User: This site asks a binder to do two jobs at once. An oily strand surface, with glycine leaving little side chain to grip, sits beside loops rich in arginine. So a binder needs greasy contacts in one place and well-placed charge in another. The target is a bacterial acylphosphatase, possibly one domain of a longer protein.
Target sequence: MASDPTRQRLHALVLGRVQRVCYRSFVLDEARQLGLSGSVRNLPDGRVEVIAEGPQPALRSLVARLRTGPRDALVAAVGEDWQEPTGTHTGFRIES
Starting binder, a 78-residue minibinder: QSPADRRAARINKKVAREIFEEDRAAGLRDYMMTPDNIDRAVEVIEEEFPDATRDEMKRYLAIFYEEYDKVKKEFLAQ

Computed backbone of the complex, before any changes:
Amino acid sequence: MASDPTRQRLHALVLGRVQRVCYRSFVLDEARQLGLSGSVRNLPDGRVEVIAEGPQPALRSLVARLRTGPRDALVAAVGEDWQEPTGTHTGFRIES
Amino acid sequence: QSPADRRAARINKKVAREIFEEDRAAGLRDYMMTPDNIDRAVEVIEEEFPDATRDEMKRYLAIFYEEYDKVKKEFLAQ
Repeated sequence: MASDPTRQRLHALVLGRVQRVCYRSFVLDEARQLGLSGSVRNLPDGRVEVIAEGPQPALRSLVARLRTGPRDALVAAVGEDWQEPTGTHTGFRIES
Repeated sequence: QSPADRRAARINKKVAREIFEEDRAAGLRDYMMTPDNIDRAVEVIEEEFPDATRDEMKRYLAIFYEEYDKVKKEFLAQ
């Protein structure tokens, strides 16, 4: 399980009207439902940063949810960077 | 390709250039896009296209981002 080759790390950068629209809470709920670990935070340049680790199918589902966003969000783009898992997160949380 | 799509691209590129010039004049170089600039872009798009769907709004905002980045790169290359 810890060495599952299908596990990956996603580092996503979300562009659009994605701050001040409850986006981080939306990501938290989606990631926890998918059993993913990691974090989400607002960046000073208006982007939202998502770091998630887990099974690749769950990560792909998260990306689809990131592109949709909550009702008040307007997601213009989601940059995806796929990496080797680090195993450094226990659970999923909002960071400052 | 609809005539509305061509008009939307032209308008959203113009908005991006205008907002970039305001950012440059104000000396705001730390952020490519601020939440206030994004809110302002969305407000302009909604005024120009009051019947736009959410998917159309997402596409229009993506055009805005692409043009803003293009203008920034042109400025930095001077």
How does the starting design meet the site?

Advisor: Structures and outcomes here are all computed; no laboratory affinity measurement supports them. In the model, two binder helices do the work. On helix 2, Asp36 and Asp39 form salt bridges with the target's Arg20, while Pro35, Ile38 and Val42 lie against the strands and nearby loop. On helix 3, Leu61, Ala62 and Tyr65 cover Gly16 and Ala76, Met57 meets Leu74, and the side chains of Arg54 and Lys58 hydrogen-bond to target backbone.

User: Take M57W first. Binder Met57, on helix 3, rests against the target's Leu74. Does a large aromatic ring suit that spot?

Advisor: The swap is computed to be unfavorable, so the current lead keeps Met57. Trp57 still rests against Leu74, so the contacts don't explain the loss. Perhaps the ring is simply too bulky here.

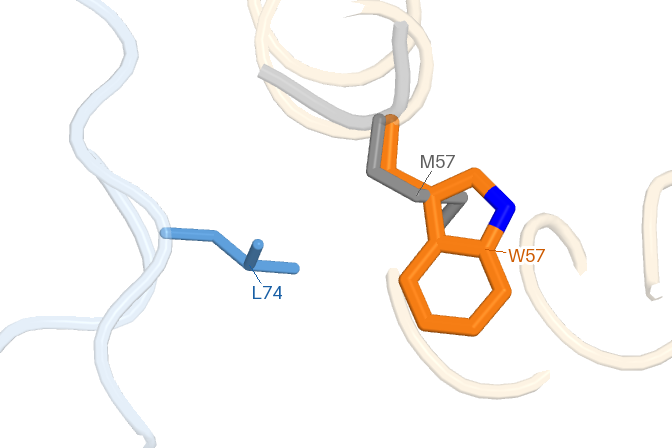
Close-up of M57W beside the target's Leu74, with the old side chain in gray, the new one in orange and the target in blue. Only one of the repeated predictions is pictured each time, with dashes for its possible hydrogen bonds; the text goes by what most predictions agree on, which may be fewer bonds.

User: What about a triple mutant, M33L, M57L and E66K? Met33, in a binder loop, only grazes Asp45 and Gly46 of the target; Met57 touches Leu74; Glu66, on helix 3, has no lasting target contact.

Advisor: Together these are computed to be strongly unfavorable, and none is kept. The model gives no trustworthy placement for the mutant, so there are no new contacts to read. The blame can't be divided among the three.

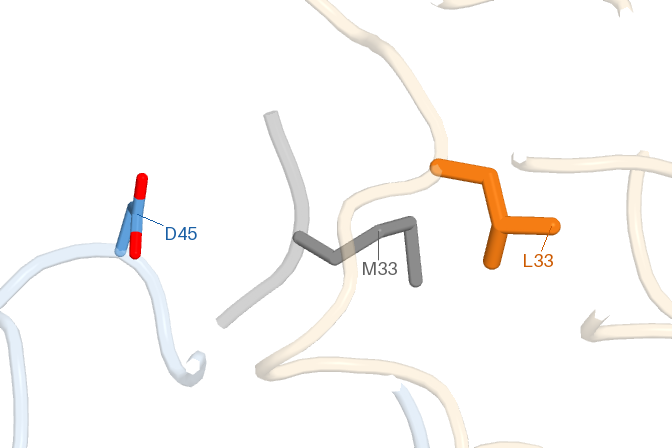
Close-up of M33L, the variant laid onto the earlier design's pose, with the target's Asp45 drawn.

User: Now P35R. Pro35 sits on helix 2, against the target's Gln19, Arg20 and Gly46.

Advisor: The prediction is unfavorable, and proline stays. Arg35 keeps contact only with Arg20, and both carry positive charge. That repulsion is a likely reason for the loss.

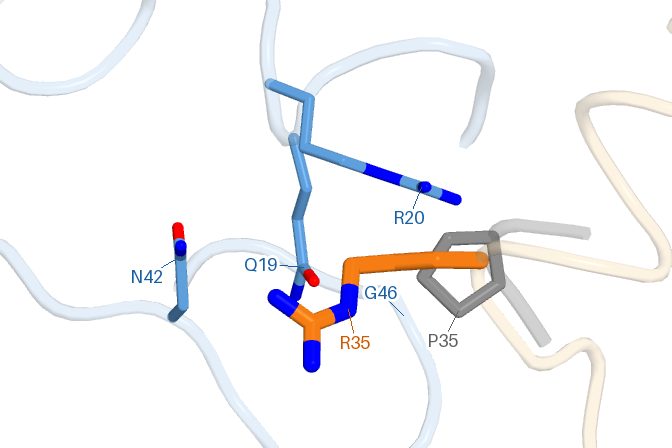
Close-up of P35R, with the target's Gln19, Arg20, Asn42 and Gly46 drawn.

User: Consider I38L, V42D and A62M together. Ile38 lies against the target's Gly16 and Arg17, Val42 against Arg17 and Leu74, and Ala62, on helix 3, against Ala76.

Advisor: This mutant is computed to be strongly unfavorable, so the current lead is unchanged. No reliable interface is predicted. Asp42 would set a charge beside oily Leu74, which may contribute, but the trio can't be untangled.

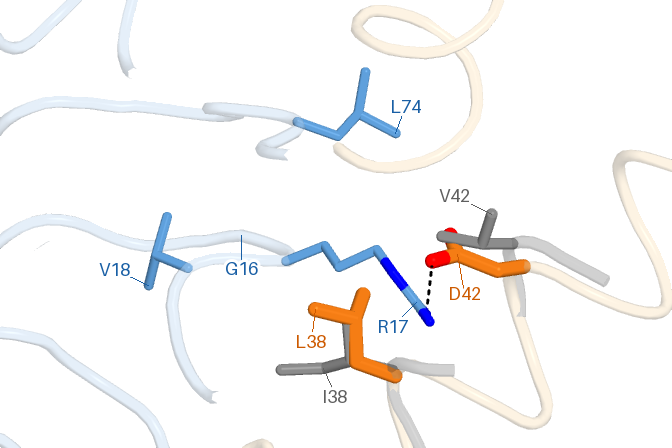
Close-up of I38L and V42D, with the target's Gly16, Arg17, Val18 and Leu74 drawn.

User: And M33F, P35K and L61H? Met33 brushes Asp45 and Gly46, Pro35 touches Gln19, Arg20 and Gly46, and Leu61 covers Gly16 and Ala76.

Advisor: Strongly unfavorable, by the computation, and all three are dropped. The model can't settle on a binding arrangement. One plausible factor is His61, a more polar side chain where leucine met a small, oily patch, though the swaps were not separated.

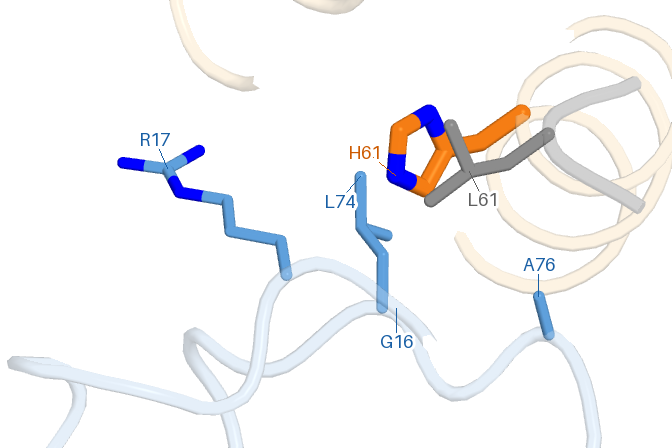
Close-up of L61H, with the target's Gly16, Arg17, Leu74 and Ala76 drawn.

User: Try M33Y alone, then. The methionine makes only light contact with Asp45 and Gly46.

Advisor: Even alone, this swap is computed to be strongly unfavorable, and Met33 remains. The predicted complex loses its dependable placement. Such slight contacts in the lead don't account for so large an effect.

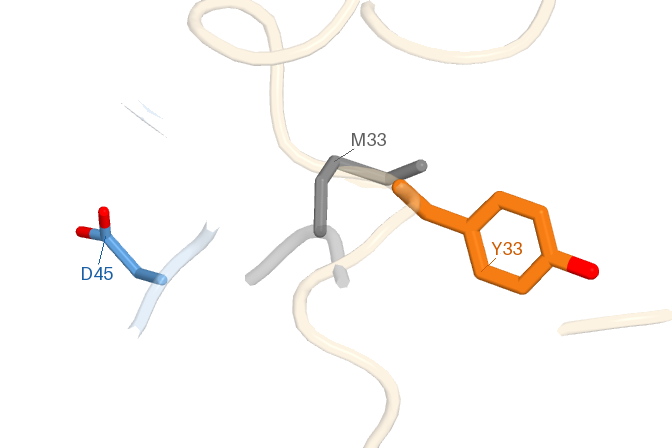
Close-up of M33Y, the variant laid onto the earlier design's pose, with the target's Asp45 drawn.

User: What of M32Y, P35K and K58L? Met32 lightly touches Asp45, and Pro35 meets Gln19, Arg20 and Gly46. Lys58 hydrogen-bonds through its side chain to the backbone of Arg67 and Thr68, and also lies along Leu74 and Val75.

Advisor: The set is computed to be strongly unfavorable; the current lead stands. There is no credible new interface to inspect. Leu58 can't make the lysine's side-chain hydrogen bonds, a possible cause, but two other swaps came with it.

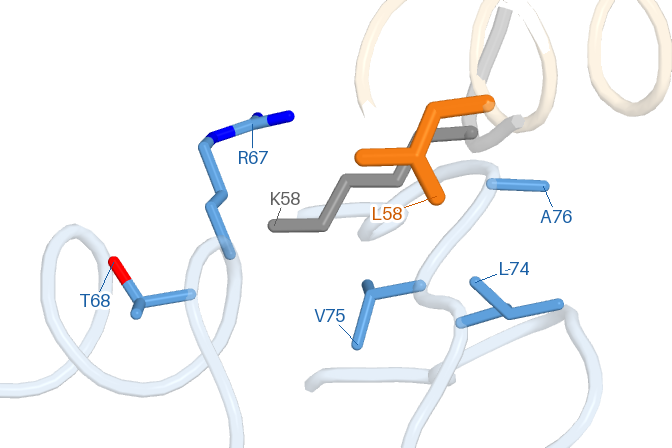
Close-up of K58L, with the target's Arg67, Thr68, Leu74, Val75 and Ala76 drawn.

User: Next, P35A, T53S and R54K. Pro35 has the contacts just described, and Thr53, in a loop, has no stable one. Arg54's side chain hydrogen-bonds to the backbone of Thr68, Gly69, Pro70 and Ala73.

Advisor: This mutant is computed to be favorable, and all three swaps enter the current lead. Ala35 touches only Arg20, and Ser53 still contacts nothing. Lys54 hydrogen-bonds to the backbone of Arg71 and Ala73 and gains contact with Leu74. Nearby, Ile38 trades Gly16 for Gly46. Lysine retains the positive charge and can still donate hydrogen bonds, but the gain can't be credited to any one swap.

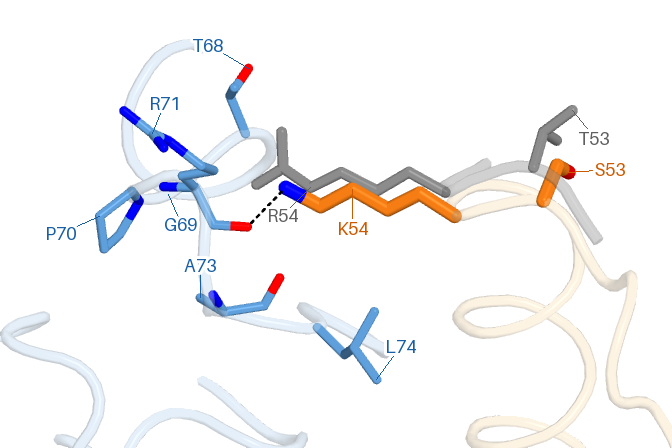
Close-up of R54K and T53S, with the target's Thr68, Gly69, Pro70, Arg71, Ala73 and Leu74 drawn.

User: From there, D36E, I38S and L61K. Asp36 has its salt bridge with Arg20, Ile38 now lies against Arg17 and Gly46, and Leu61 covers Gly16 and Ala76.

Advisor: Computed to be strongly unfavorable, the trio is set aside. The mutant has no believable predicted pose. Glu36 preserves the negative charge, so lost charge there is not the explanation; Lys61, placing a charge on an oily patch, may be part of it.

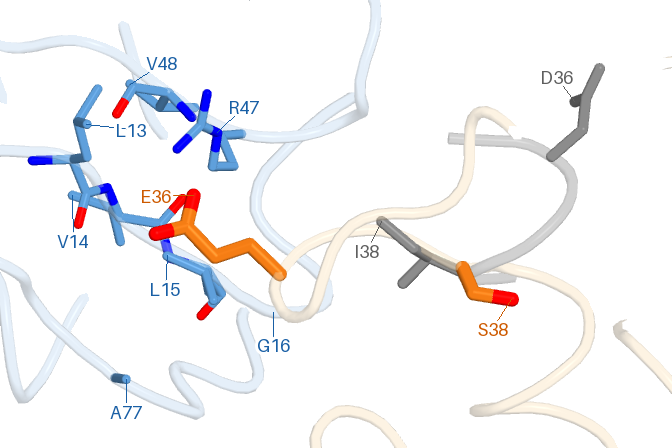
Close-up of I38S and D36E, the variant laid onto the earlier design's pose, with the target's Leu13, Val14, Leu15, Gly16, Arg47, Val48 and Ala77 drawn.

User: How about R29L, in a binder loop with no stable target contact?

Advisor: It is computed to be unfavorable, and Arg29 stays. Leu29 makes no stable contact either, so the interface offers no explanation.

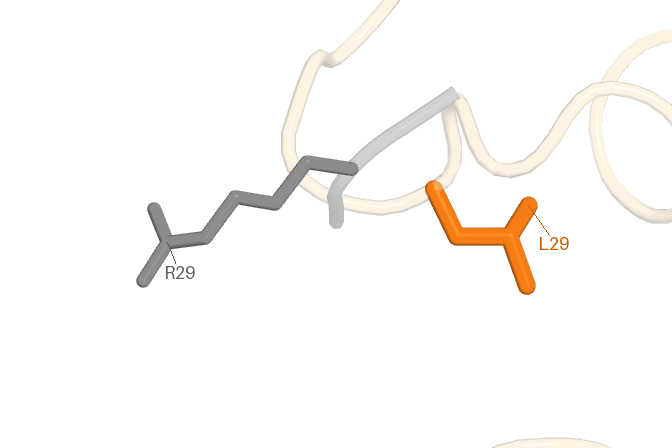
Close-up of R29L, the old binder laid onto the new pose, with no target residue close enough to be drawn.

User: Then A35D. Ala35 rests against Arg20, so might an acid suit it?

Advisor: The swap is computed to be strongly unfavorable, and alanine stays. Yet Asp35 does form a salt bridge with Arg20 while still resting against it, and Ile38 moves back from Gly46 to Gly16. The contacts don't explain the result. What they do show is that an added salt bridge need not improve the prediction.

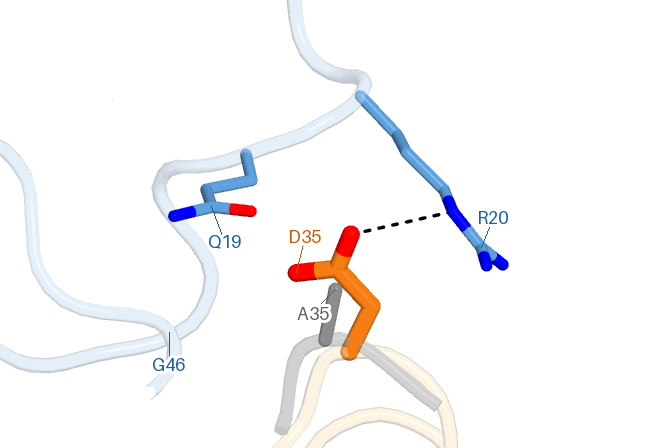
Close-up of A35D, with the target's Gln19, Arg20 and Gly46 drawn.

User: And A35E, D39P and L61G together? Ala35 touches Arg20, Asp39 makes a salt bridge with it, and Leu61 covers Gly16 and Ala76.

Advisor: Again the prediction is strongly unfavorable, and nothing is carried forward. No firm interface emerges. Pro39 gives up a charge that pairs with Arg20, and Gly61 gives up an oily side chain; either could matter, but they are not tested apart.

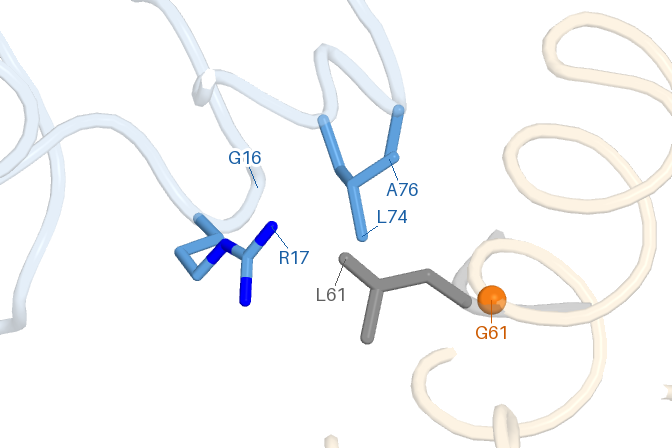
Close-up of L61G, the variant laid onto the earlier design's pose, with the target's Gly16, Arg17, Leu74 and Ala76 drawn.

User: Consider I38A alone. The isoleucine lies against Arg17 and Gly46.

Advisor: That swap is computed to be favorable, and Ala38 joins the current lead. It has only a faint contact with Gly16, so the gain doesn't come from more contact at this position. A large oily side chain seems unnecessary here.

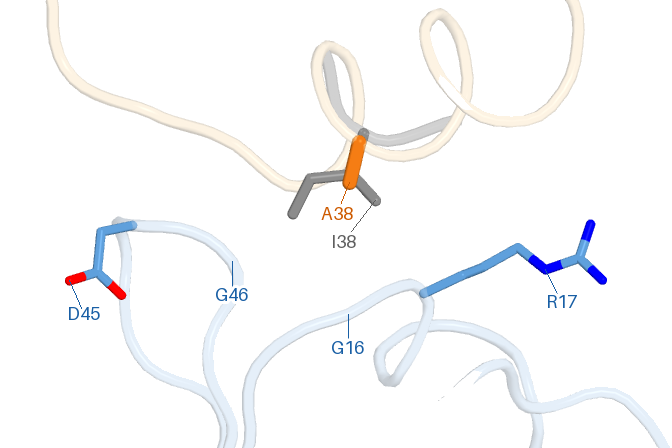
Close-up of I38A, with the target's Gly16, Arg17, Asp45 and Gly46 drawn.

User: Now K58L by itself. In this lead, Lys58's side chain hydrogen-bonds to the backbone of Arg67 and lies along Leu74 and Val75.

Advisor: Alone, it is computed to be strongly unfavorable, so Lys58 stays. The model finds no secure placement. Leucine suits oily neighbors but can't hydrogen-bond through its side chain, which is a likely reason.

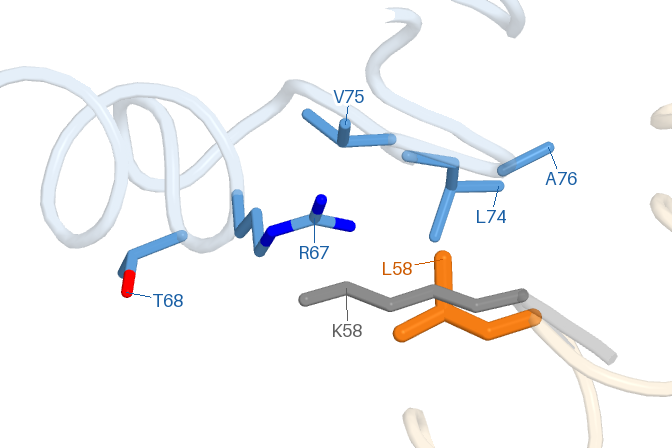
Close-up of K58L, with the target's Arg67, Thr68, Leu74, Val75 and Ala76 drawn.

User: What about F20M, on helix 1? Phe20 has no stable target contact.

Advisor: This one is computed to be favorable, and Met20 enters the current lead. It doesn't touch the target in any lasting way either, so the contacts leave the gain unexplained.

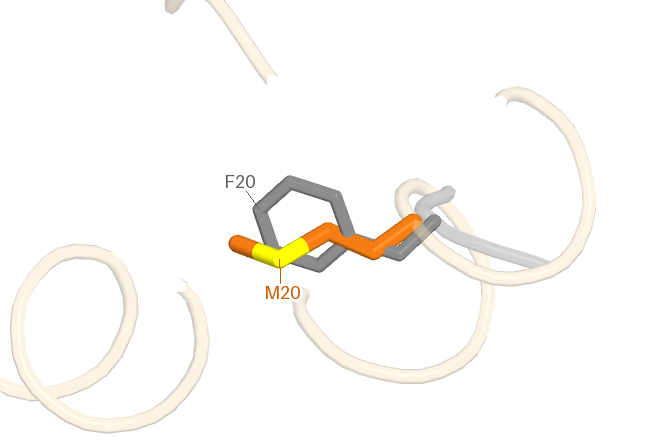
Close-up of F20M, with no target residue close enough to be drawn.

User: And K54L, L61I and Y65W? Lys54 hydrogen-bonds to the backbone of Arg71 and touches Leu74, and Leu61 covers Gly16 and Ala76. Tyr65 lies against Leu15, Gly16 and Ala76, and its side chain hydrogen-bonds to the backbone of Gly16.

Advisor: The combination is computed to be strongly unfavorable, and the lead keeps all three original residues. No usable pose is predicted. Leu54 can't replace lysine's side-chain hydrogen bond, which may hurt, but the swaps can't be judged singly.

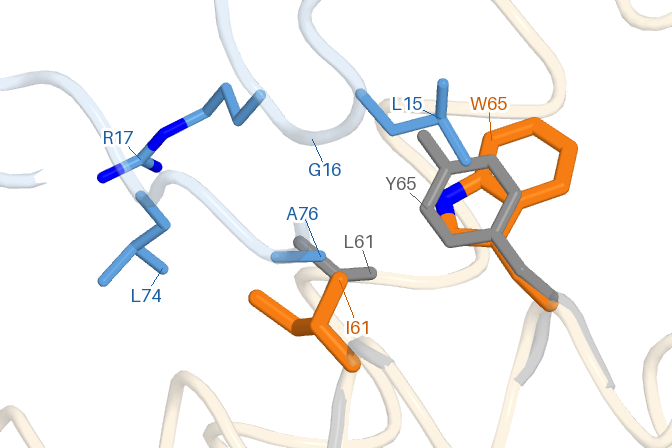
Close-up of Y65W and L61I, the variant laid onto the earlier design's pose, with the target's Leu15, Gly16, Arg17, Leu74 and Ala76 drawn.

User: Which design is best overall, and what does this target want from a binder?

Advisor: The best is the lead carrying F20M, P35A, I38A, T53S and R54K, predicted to be far better than the start.
Final binder sequence: QSPADRRAARINKKVAREIMEEDRAAGLRDYMMTADNADRAVEVIEEEFPDASKDEMKRYLAIFYEEYDKVKKEFLAQ

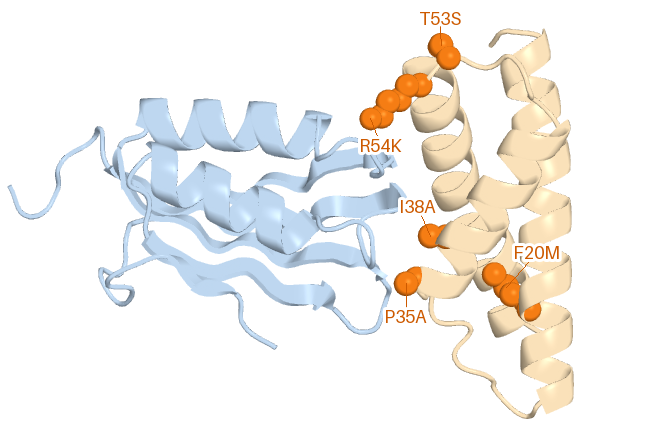
The whole final complex, with the target in pale blue, the binder in pale orange and the side chains that differ from the start as orange spheres.

User: And the lessons?

Advisor: The predictions favor an oily center with polar anchors around it. Leu61 and Tyr65 cover Gly16 and Ala76, while Val42 and Met57 meet Leu74. Every replacement tried at 42, 61 and 65 came in a losing group, so keeping those residues is sensible but not proven individually. At 57, tryptophan loses on its own.

Around that center, Asp36 and Asp39 pair with Arg20; their replacements, too, were tested only in groups. Lys58 is better supported, since leucine fails there even alone. It and Lys54 reach target backbone through their side chains, so long, hydrogen-bonding side chains suit both positions.

Position 35 favors something small and uncharged: arginine and aspartate each lose alone. At 38, alanine is predicted to beat isoleucine. Avoid tyrosine at 33, and don't assume that more contact or another salt bridge will help. Positions 20 and 29 show that residues away from the interface can also shift the prediction, for reasons the contacts don't reveal.